A nanobody against a bacterial glutaredoxin domain-containing protein

Target, a glutaredoxin domain-containing protein from Bacteria (possibly a single domain of it): MAGDKPIVYTLPDCPTCLKLKLAWRRRGQPFEERMVSQRQDWLNEALALADTVPIIVWPDGRVEVGFEGEEG

Starting nanobody, numbered sequentially along the chain rather than by an antibody scheme: QVKLEESGGGSVQAGGSLRLSCAASGHTLSNNTVGWFRQVPGKEREGVARIRTRDGSTWYADSVRDRFTISQDNAKNTVYLQMNSLKLEDTAIYYCTLFLGSRLSDWSSAVVWGQGTQVTVSS

Structure prediction before any mutation:
Amino acid sequence: MAGDKPIVYTLPDCPTCLKLKLAWRRRGQPFEERMVSQRQDWLNEALALADTVPIIVWPDGRVEVGFEGEEG
Amino acid sequence: QVKLEESGGGSVQAGGSLRLSCAASGHTLSNNTVGWFRQVPGKEREGVARIRTRDGSTWYADSVRDRFTISQDNAKNTVYLQMNSLKLEDTAIYYCTLFLGSRLSDWSSAVVWGQGTQVTVSS
């Protein structure tokens, strides 16, 4: 598939982002983390997609916001 | 580059009013959370007011409730803080912020900050 794994936009002080990363690491779901505090282009991408984190962009282009009904 | 520019600060006597403006450039404030912090030098920043532009939901610190009103003008890509019945303790540098977080009470998700505008309330 083009883009074999989902992209996840995060912030360092984001409990839901930590829950997502722990859960996906436990089940072996690969992902590319884009911590938006580290790069301006990642922040611009995230702001164009949603008003909160985590933001999941799947290889097929689906965008999901939050994790297990939680955000931030 | 997303930038925020504050204006409208200045000096006013206690009981007076000021309106702060926060103009955004490089990004349209249509589905965002925008807010104001204030800081007295030497003290921690305090969240003042916050608006989620998607639905107009607002949050206010108890210290400013019923005196301050946050609002938006989408045509000007600007958020305002109307400050009424100003008190000496409202003296601070006021910062506009853009958040990447939907919980209106959660200030840890601030991602863009303005330069600040001074508000001075005198007796």
């Amino acid at each position: 598939m083009a883009g074999d794994k989902p992209i996840v936009y995060t912030l360092p002080d984001c409990p839901t982002c930590l829950k997502l990363k722990l859960a996906w690491r436990r089940r072996g779901q690969p992902f590319e983390e884009r911590m938006v505090s580290q790069r301006q282009d990642w922040l611009n991408e995230a702001l164009a997609l949603a008003d909160t984190v985590p933001i999941i962009v799947w290889p097929d282009g689906r965008v999901e916001v939050g994790f297990e009904g939680e955000e931030g | 580059q997303v930038k925020l520019e504050e204006s409208g600060g200045g000096s006013v006597q206690a009981g007076g009013s000021l309106r702060l403006s926060c103009a955004a450039s490089g990004h349209t404030l249509s589905n965002n959370t925008v807010g104001w912090f204030r800081q007295v030098p030497g003290k921690e920043r305090e969240g003042v007011a916050r608006i989620r532009t998607r639905d107009g939901s607002t949050w206010y610190a108890d210290s400013v409730r019923d005196r301050f009103t946050i609002s938006q003008d989408n045509a000007k890509n600007t958020v305002y803080l109307q400050m009424n019945s100003l008190k000496l303790e409202d003296t601070a540098i006021y910062y506009c912020t853009l958040f990447l977080g939907s919980r209106l009470s959660d200030w840890s998700s601030a991602v863009v900050w303005g330069q600040g505008t001074q508000v001075t309330v005198s007796s």

All structures and outcomes below were predicted computationally, and binding was never measured.

Step 1. With L98W/G101S, the nanobody came out far behind the starting sequence in the prediction. In its CDR3, L98 had rested against target L47, and G101 had formed a main-chain hydrogen bond with the backbone of target D51. The variant could not be placed reliably on the target. Either the bulky tryptophan or the loss of glycine's flexibility may have disturbed the loop. The starting sequence remained the working design.

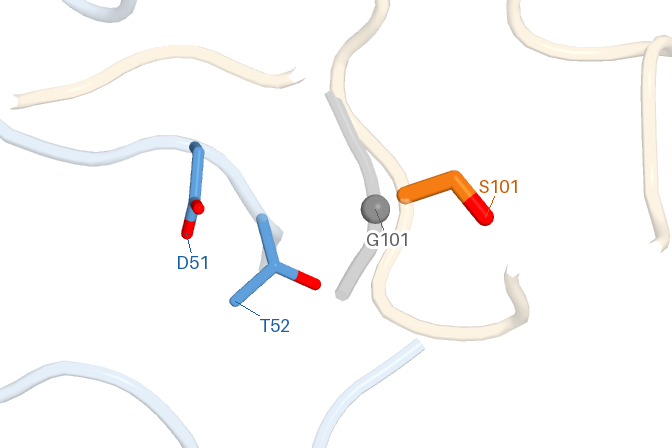
G101S near target D51 and T52, with the old side chain in gray, the new one in orange and target residues in blue. In every panel, a dashed line is a polar contact in that particular model; the text follows the consensus of the predictions, so the two can differ.

Step 2. L100H was predicted to bind much worse and was discarded. This CDR3 leucine had nestled among target L47, D51, T52 and V53, whereas the histidine variant had no dependable binding mode. A flat, polar ring was probably a poor replacement for an aliphatic side chain beside the target's leucine and valine.

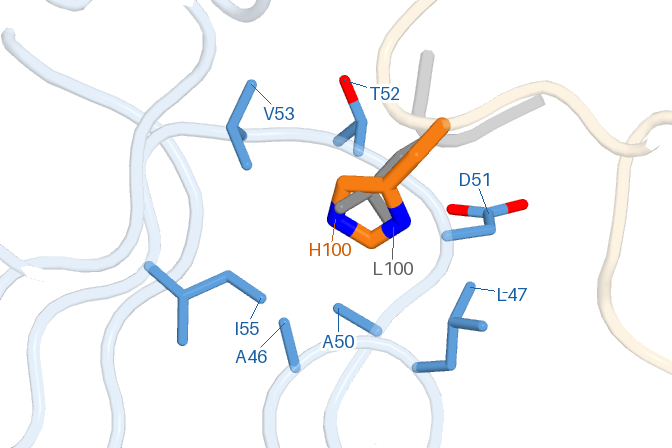
L100H among target A46, L47, D51, T52 and V53.

Step 3. F99P/S102K, both in CDR3, was predicted to destabilize the complex severely and was not kept. F99 had only grazed target D51, but S102 had lain against target T52, hydrogen-bonding to it through the backbone and also to target E71. The variant's position was uncertain. Proline may have constrained the loop, or lysine may have been too long for the serine's site.

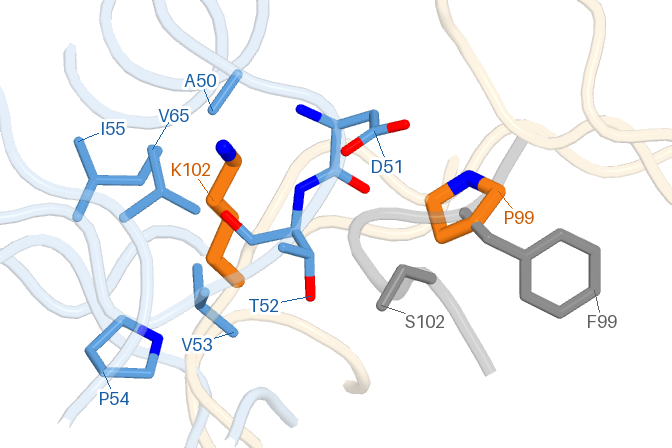
F99P/S102K laid onto the earlier design's pose, near target D51, T52 and V53.

Step 4. The L100A variant was expected to be a far weaker binder, and leucine stayed. Alanine removed most of the side chain that had touched target L47, D51, T52 and V53, and no well-defined complex emerged. Because a small nonpolar residue fared as poorly as histidine, the site appeared to need filling with hydrophobic bulk.

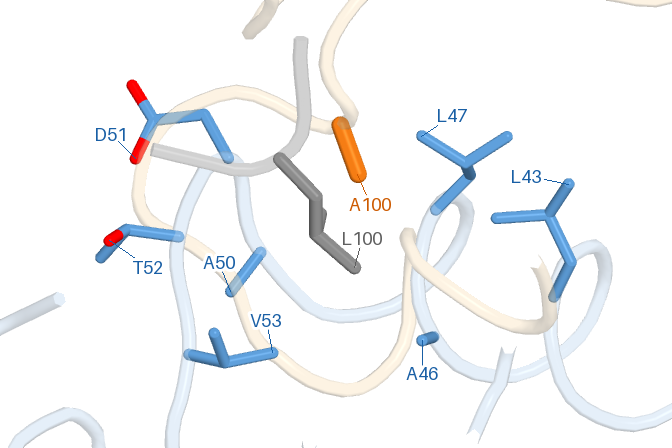
L100A laid onto the earlier design's pose, among target L43, L47, T52 and V53.

Step 5. N31S/L100I fell far behind in the prediction and was dropped. N31, in CDR1, had made only marginal contact with target D51, so suspicion rested on the more engaged L100, although the substitutions were not separated. The variant did not dock convincingly. Isoleucine matches leucine in size but branches closer to the backbone, which suggested that shape also mattered here.

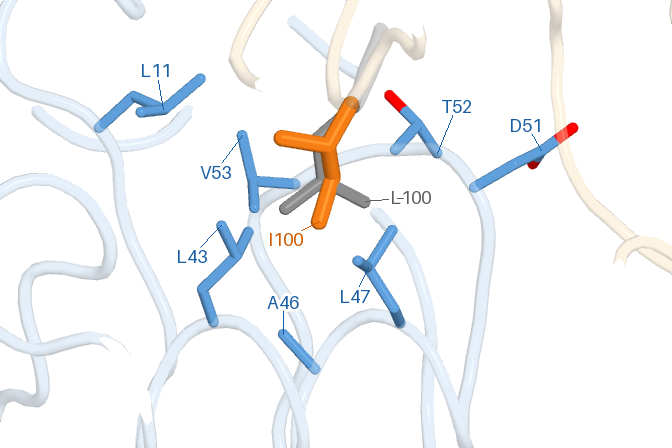
L100I beside target L47, D51, T52 and V53.

Step 6. S109Q/V111I was predicted to bind worse, leaving the working design unchanged. Late in CDR3, S109 had brushed target L11, while V111 had sat against target L11 and L43. Both replacements were larger and might have crowded this hydrophobic patch, but the modelled arrangement was too uncertain to show how.

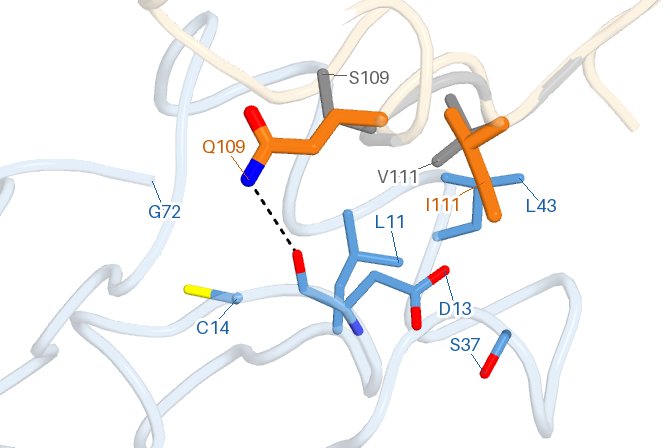
S109Q/V111I near target L11, D13 and L43.

Step 7. N32A/G101K came out far ahead in the prediction and became the working design. In CDR1, alanine kept the asparagine's faint contact with target D51 and lost that with target L47. In CDR3, K101 gave up glycine's backbone bond to target D51, instead touching target L11 and G72 and hydrogen-bonding to the backbone of target D13. Binder L100 also gained a main-chain bond with target V53, and binder R54 settled against target D51. Lysine's long stem and charged tip plausibly suited this partly nonpolar, partly acidic surface, though its contribution was not isolated.

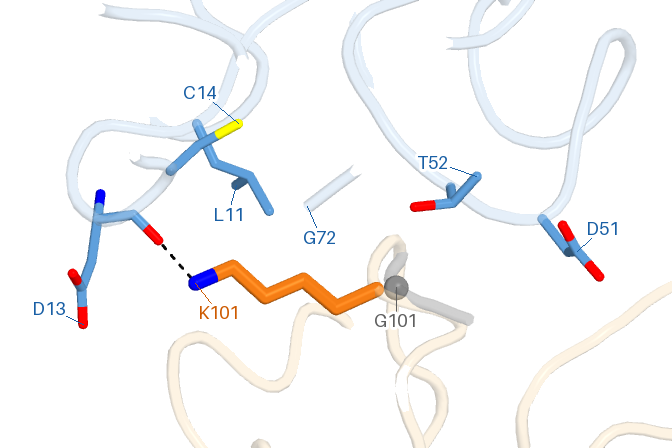
G101K with target L11, D13, D51 and G72.

Step 8. Adding S109D was predicted to stabilize the complex, and it was carried forward. Serine had only skimmed target L11 and D13; aspartate fitted against L11, P12 and D13 and hydrogen-bonded to the D13 backbone. Binder S108 gained contact with target D13, while binder L100 and K101 lost side contacts with target V53 and G72, respectively. The closer fit and new bond apparently outweighed having two negative charges near each other.

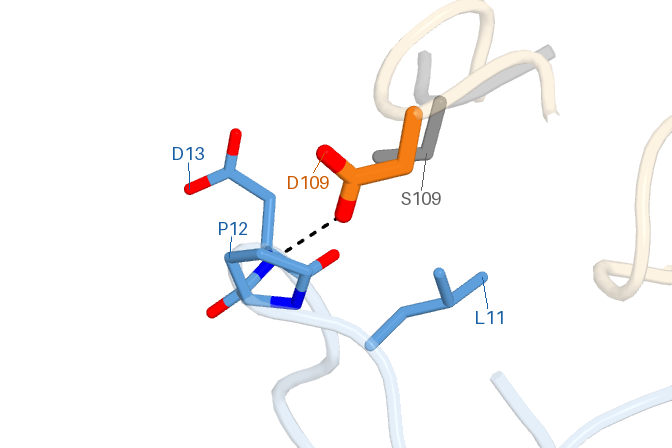
S109D against target L11, P12 and D13.

Step 9. K101G/R103Y was expected to give a much weaker binder and was rejected. Glycine restored the backbone bond to target D51 but forfeited lysine's contacts with target L11 and D13, and the main-chain bond from binder L100 to target V53 disappeared. Further along CDR3, arginine's hydrogen bond to the target E71 backbone gave way to a glancing tyrosine contact with E71 and G72. Either substitution could have accounted for the decline.

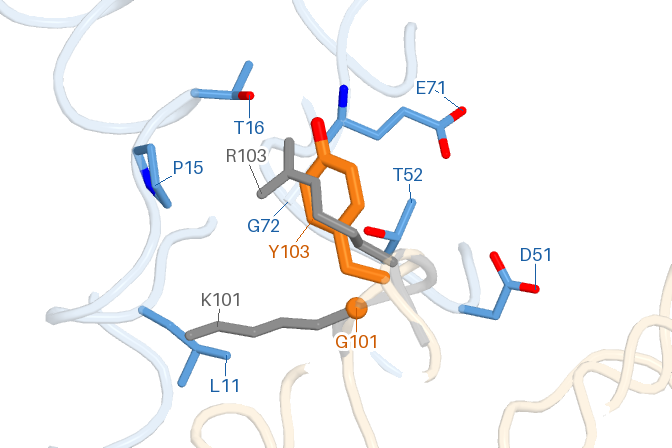
K101G/R103Y near target L11, D51, E71 and G72.

Step 10. The prediction put K101Y/D109F far behind the working design, which was retained. Y101 bonded backbone to backbone with target D51 and leaned on target E71 and G72, while F109 covered target L11, D13, C14 and G72. Both hydrogen bonds to the target D13 backbone were lost, as were the backbone bond and packing between binder S102 and target T52. Added aromatic surface did not seem to compensate for these polar interactions.

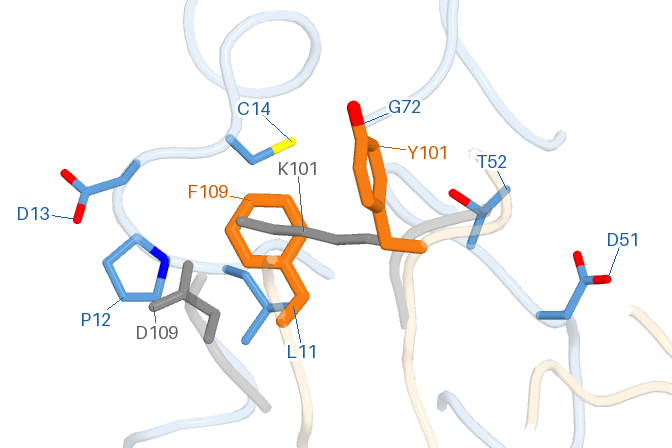
K101Y/D109F with target L11, D13, C14, D51 and G72.

Step 11. D109Y/V111I was predicted to destabilize the complex strongly and was set aside. Tyrosine still touched target L11 and P12 but not D13, and isoleucine touched target L43 but not L11. Binder K101 moved from target L11 and D13 to T52, and binder L100 lost its main-chain bond with target V53. The larger residues seemed to displace CDR3, and new interactions, including a salt bridge from binder R103 to target E70, did not make up for it.

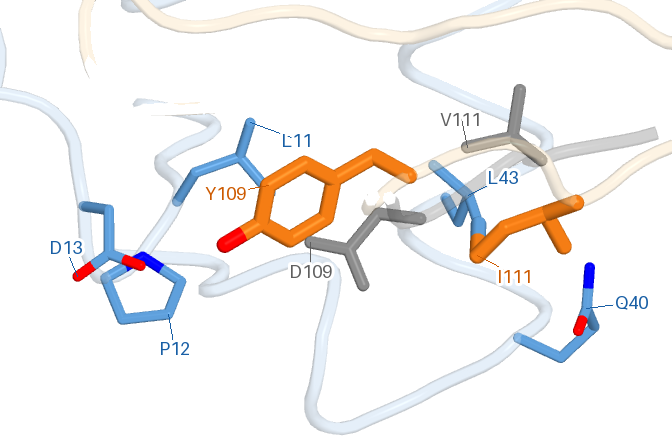
D109Y/V111I, with the old binder laid onto the new pose, near target L11, P12, D13 and L43.

Step 12. R103Y on its own was predicted to bind far worse, so arginine was kept. Tyrosine exchanged the hydrogen bond to the target E71 backbone for a backbone bond and packing at target G72. Binder D109 drew away from target L11 and P12, and binder S108 from target D13. A flexible cation probably suited the target's acidic C-terminus better than a rigid ring. This result also meant that step 9 could not establish the value of K101.

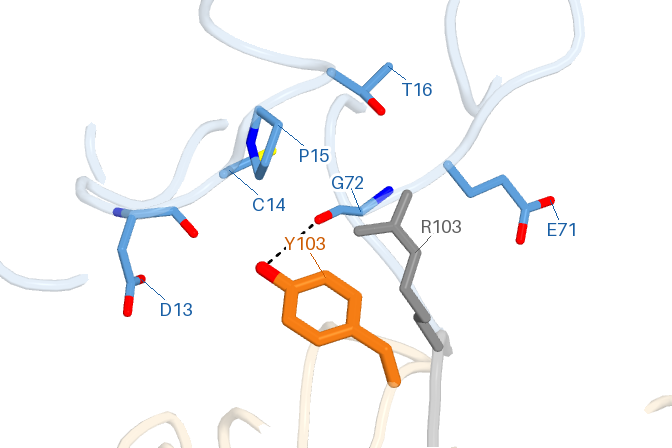
R103Y beside target P15, T16, E71 and G72.

Step 13. L100E/D109N came out far behind in the prediction and was not adopted. Leucine had contacted target L47 and D51 and bonded through its backbone to target V53, while aspartate had engaged target L11 through D13. No trustworthy complex was obtained. A carboxylate between target L47 and the acidic D51 was the likelier problem, given the earlier results at binder position 100, but asparagine could not be cleared.

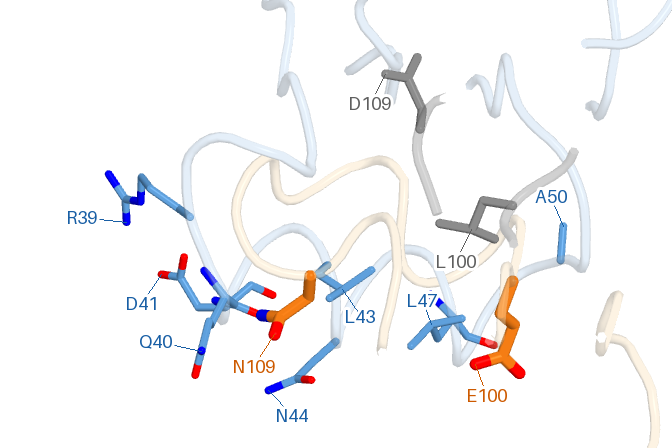
L100E/D109N laid onto the earlier design's pose, with target Q40, L43, N44 and L47.

Step 14. With N31R/R103F, the nanobody was expected to be a much weaker binder, and the working design stood. R31, like asparagine, hardly reached target D51, despite their opposite charges. F103 made no persistent contact, so the bond to the target E71 backbone was lost, and binder S102, S108 and D109 each shed a contact. The result resembled step 12 and was consistent with a preference for arginine at binder position 103.

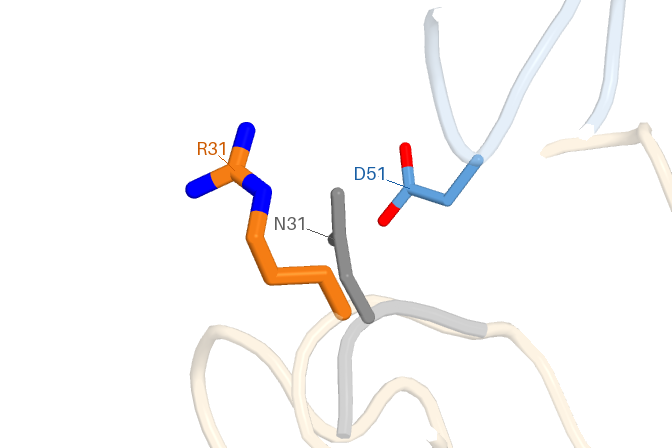
N31R near target D51.

Step 15. K101Y/D109T was predicted to bind far worse and was abandoned. Y101 engaged target D51 and T52 in place of L11 and D13, and T109 retained only the contact with target L11. Binder L100 lost its main-chain bond with target V53, and binder S102 its bond to target E71. As in step 10, both links to the target D13 backbone were gone, which again suggested that they helped to seat the loop.

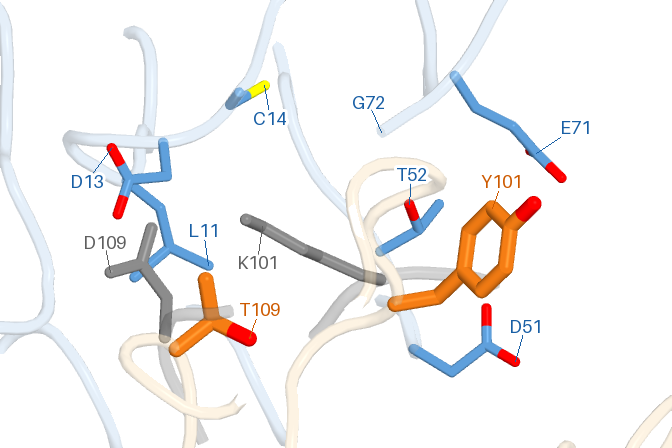
K101Y/D109T near target L11, D13, D51 and T52.

Step 16. S102H came out behind in the prediction and was not retained. Serine had hydrogen-bonded to target T52 and E71 and lain close against T52. Histidine bonded to and rested on E71 but let go of T52, while binder S108 and D109 lost contacts along target L11 through D13. The ring was probably too large to stay seated against the threonine.

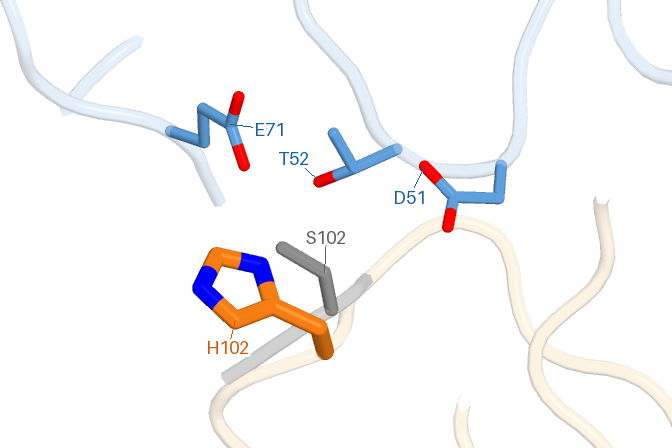
S102H with target D51, T52 and E71.

Step 17. A32W/D109A was predicted to destabilize the complex greatly and was discarded. A32 had lain at the fringe of target D51, and D109 had supplied both packing and a hydrogen bond along target L11 through D13. The variant found no reliable position. Crowding by tryptophan in CDR1 and removal of the aspartate's contacts were both plausible causes.

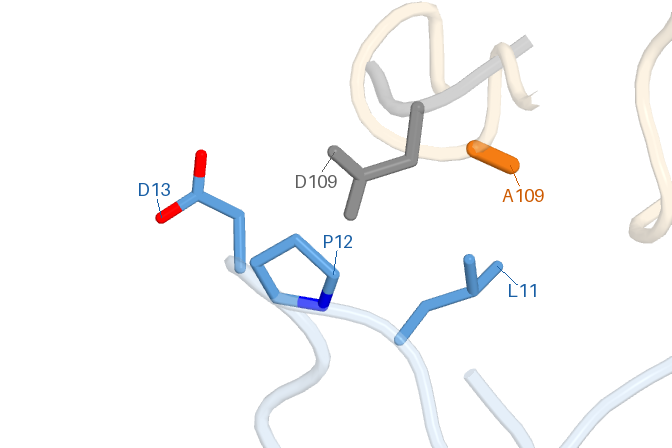
D109A beside target L11, P12 and D13.

Step 18. T33N/S102A was predicted to bind better and became the working design. In CDR1, threonine had scarcely met target D51, whereas asparagine hydrogen-bonded to its backbone. A102 lost serine's hydroxyl bonds to target T52 and E71 but kept the backbone bond to T52 and fitted against both residues. Binder R103 added a bond to the backbone of target G72. Small size thus seemed more important than a hydroxyl at binder position 102, although neither substitution could be credited alone.

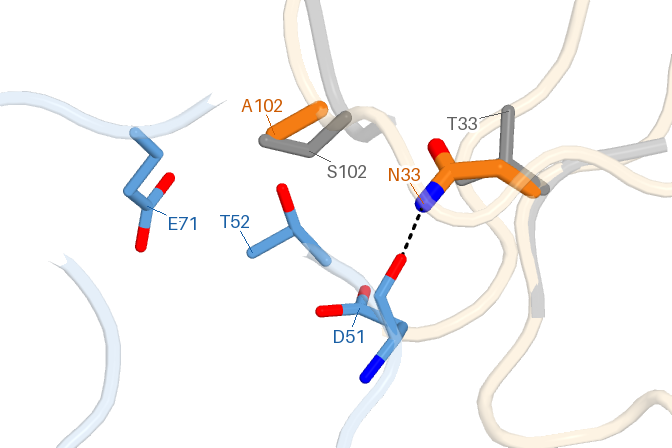
T33N/S102A with target D51, T52 and E71.

The best design overall carried N32A/T33N/G101K/S102A/S109D and was predicted to bind far better than the starting nanobody, with a confidently modelled interface.

Final sequence: QVKLEESGGGSVQAGGSLRLSCAASGHTLSNANVGWFRQVPGKEREGVARIRTRDGSTWYADSVRDRFTISQDNAKNTVYLQMNSLKLEDTAIYYCTLFLKARLSDWSDAVVWGQGTQVTVSS

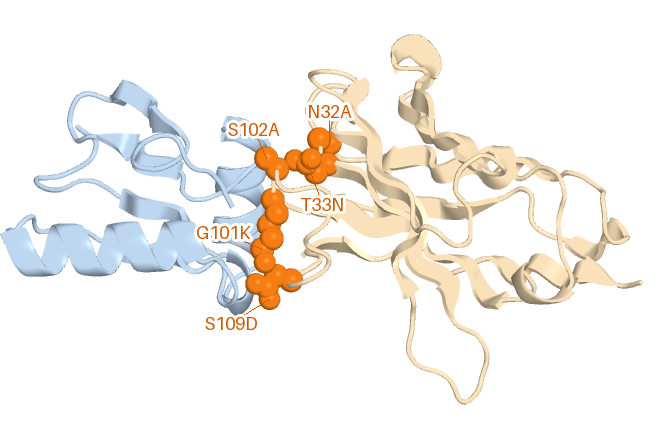
The whole final complex, with the target in pale blue, the binder in pale orange and side chains that differ from the start as orange spheres.

For this target, the predictions favored a CDR3 that combined hydrophobic contacts with hydrogen bonds to exposed target backbone. Leucine was preferred at binder position 100, lying against target L47, D51 and T52 and pairing through its main chain with V53. Binder V111 covered target L11 and L43, and binder H27 added contact with target L47. Along target L11 through D13, the favored combination was a long lysine at binder position 101 and a compact aspartate at 109, each bonded to the D13 backbone; only the aspartate's benefit was isolated. Binder position 102 suited a small residue that could stay close to target T52, and position 103 an arginine reaching the backbone of target E71 and G72. Outside CDR3, binder N33 bonded to the backbone of target D51, and binder R52 formed salt bridges with target D51 and E71.

The predictions disfavored every tested replacement of binder L100, aromatic residues at 103 and bulk at 102. Variants with tyrosine at 101, isoleucine at 111 or a replacement for D109 also came out behind, though always alongside a second substitution. In general, the predictions favored preserving the backbone hydrogen bonds to target D13, T52, V53 and E71 over adding larger side chains.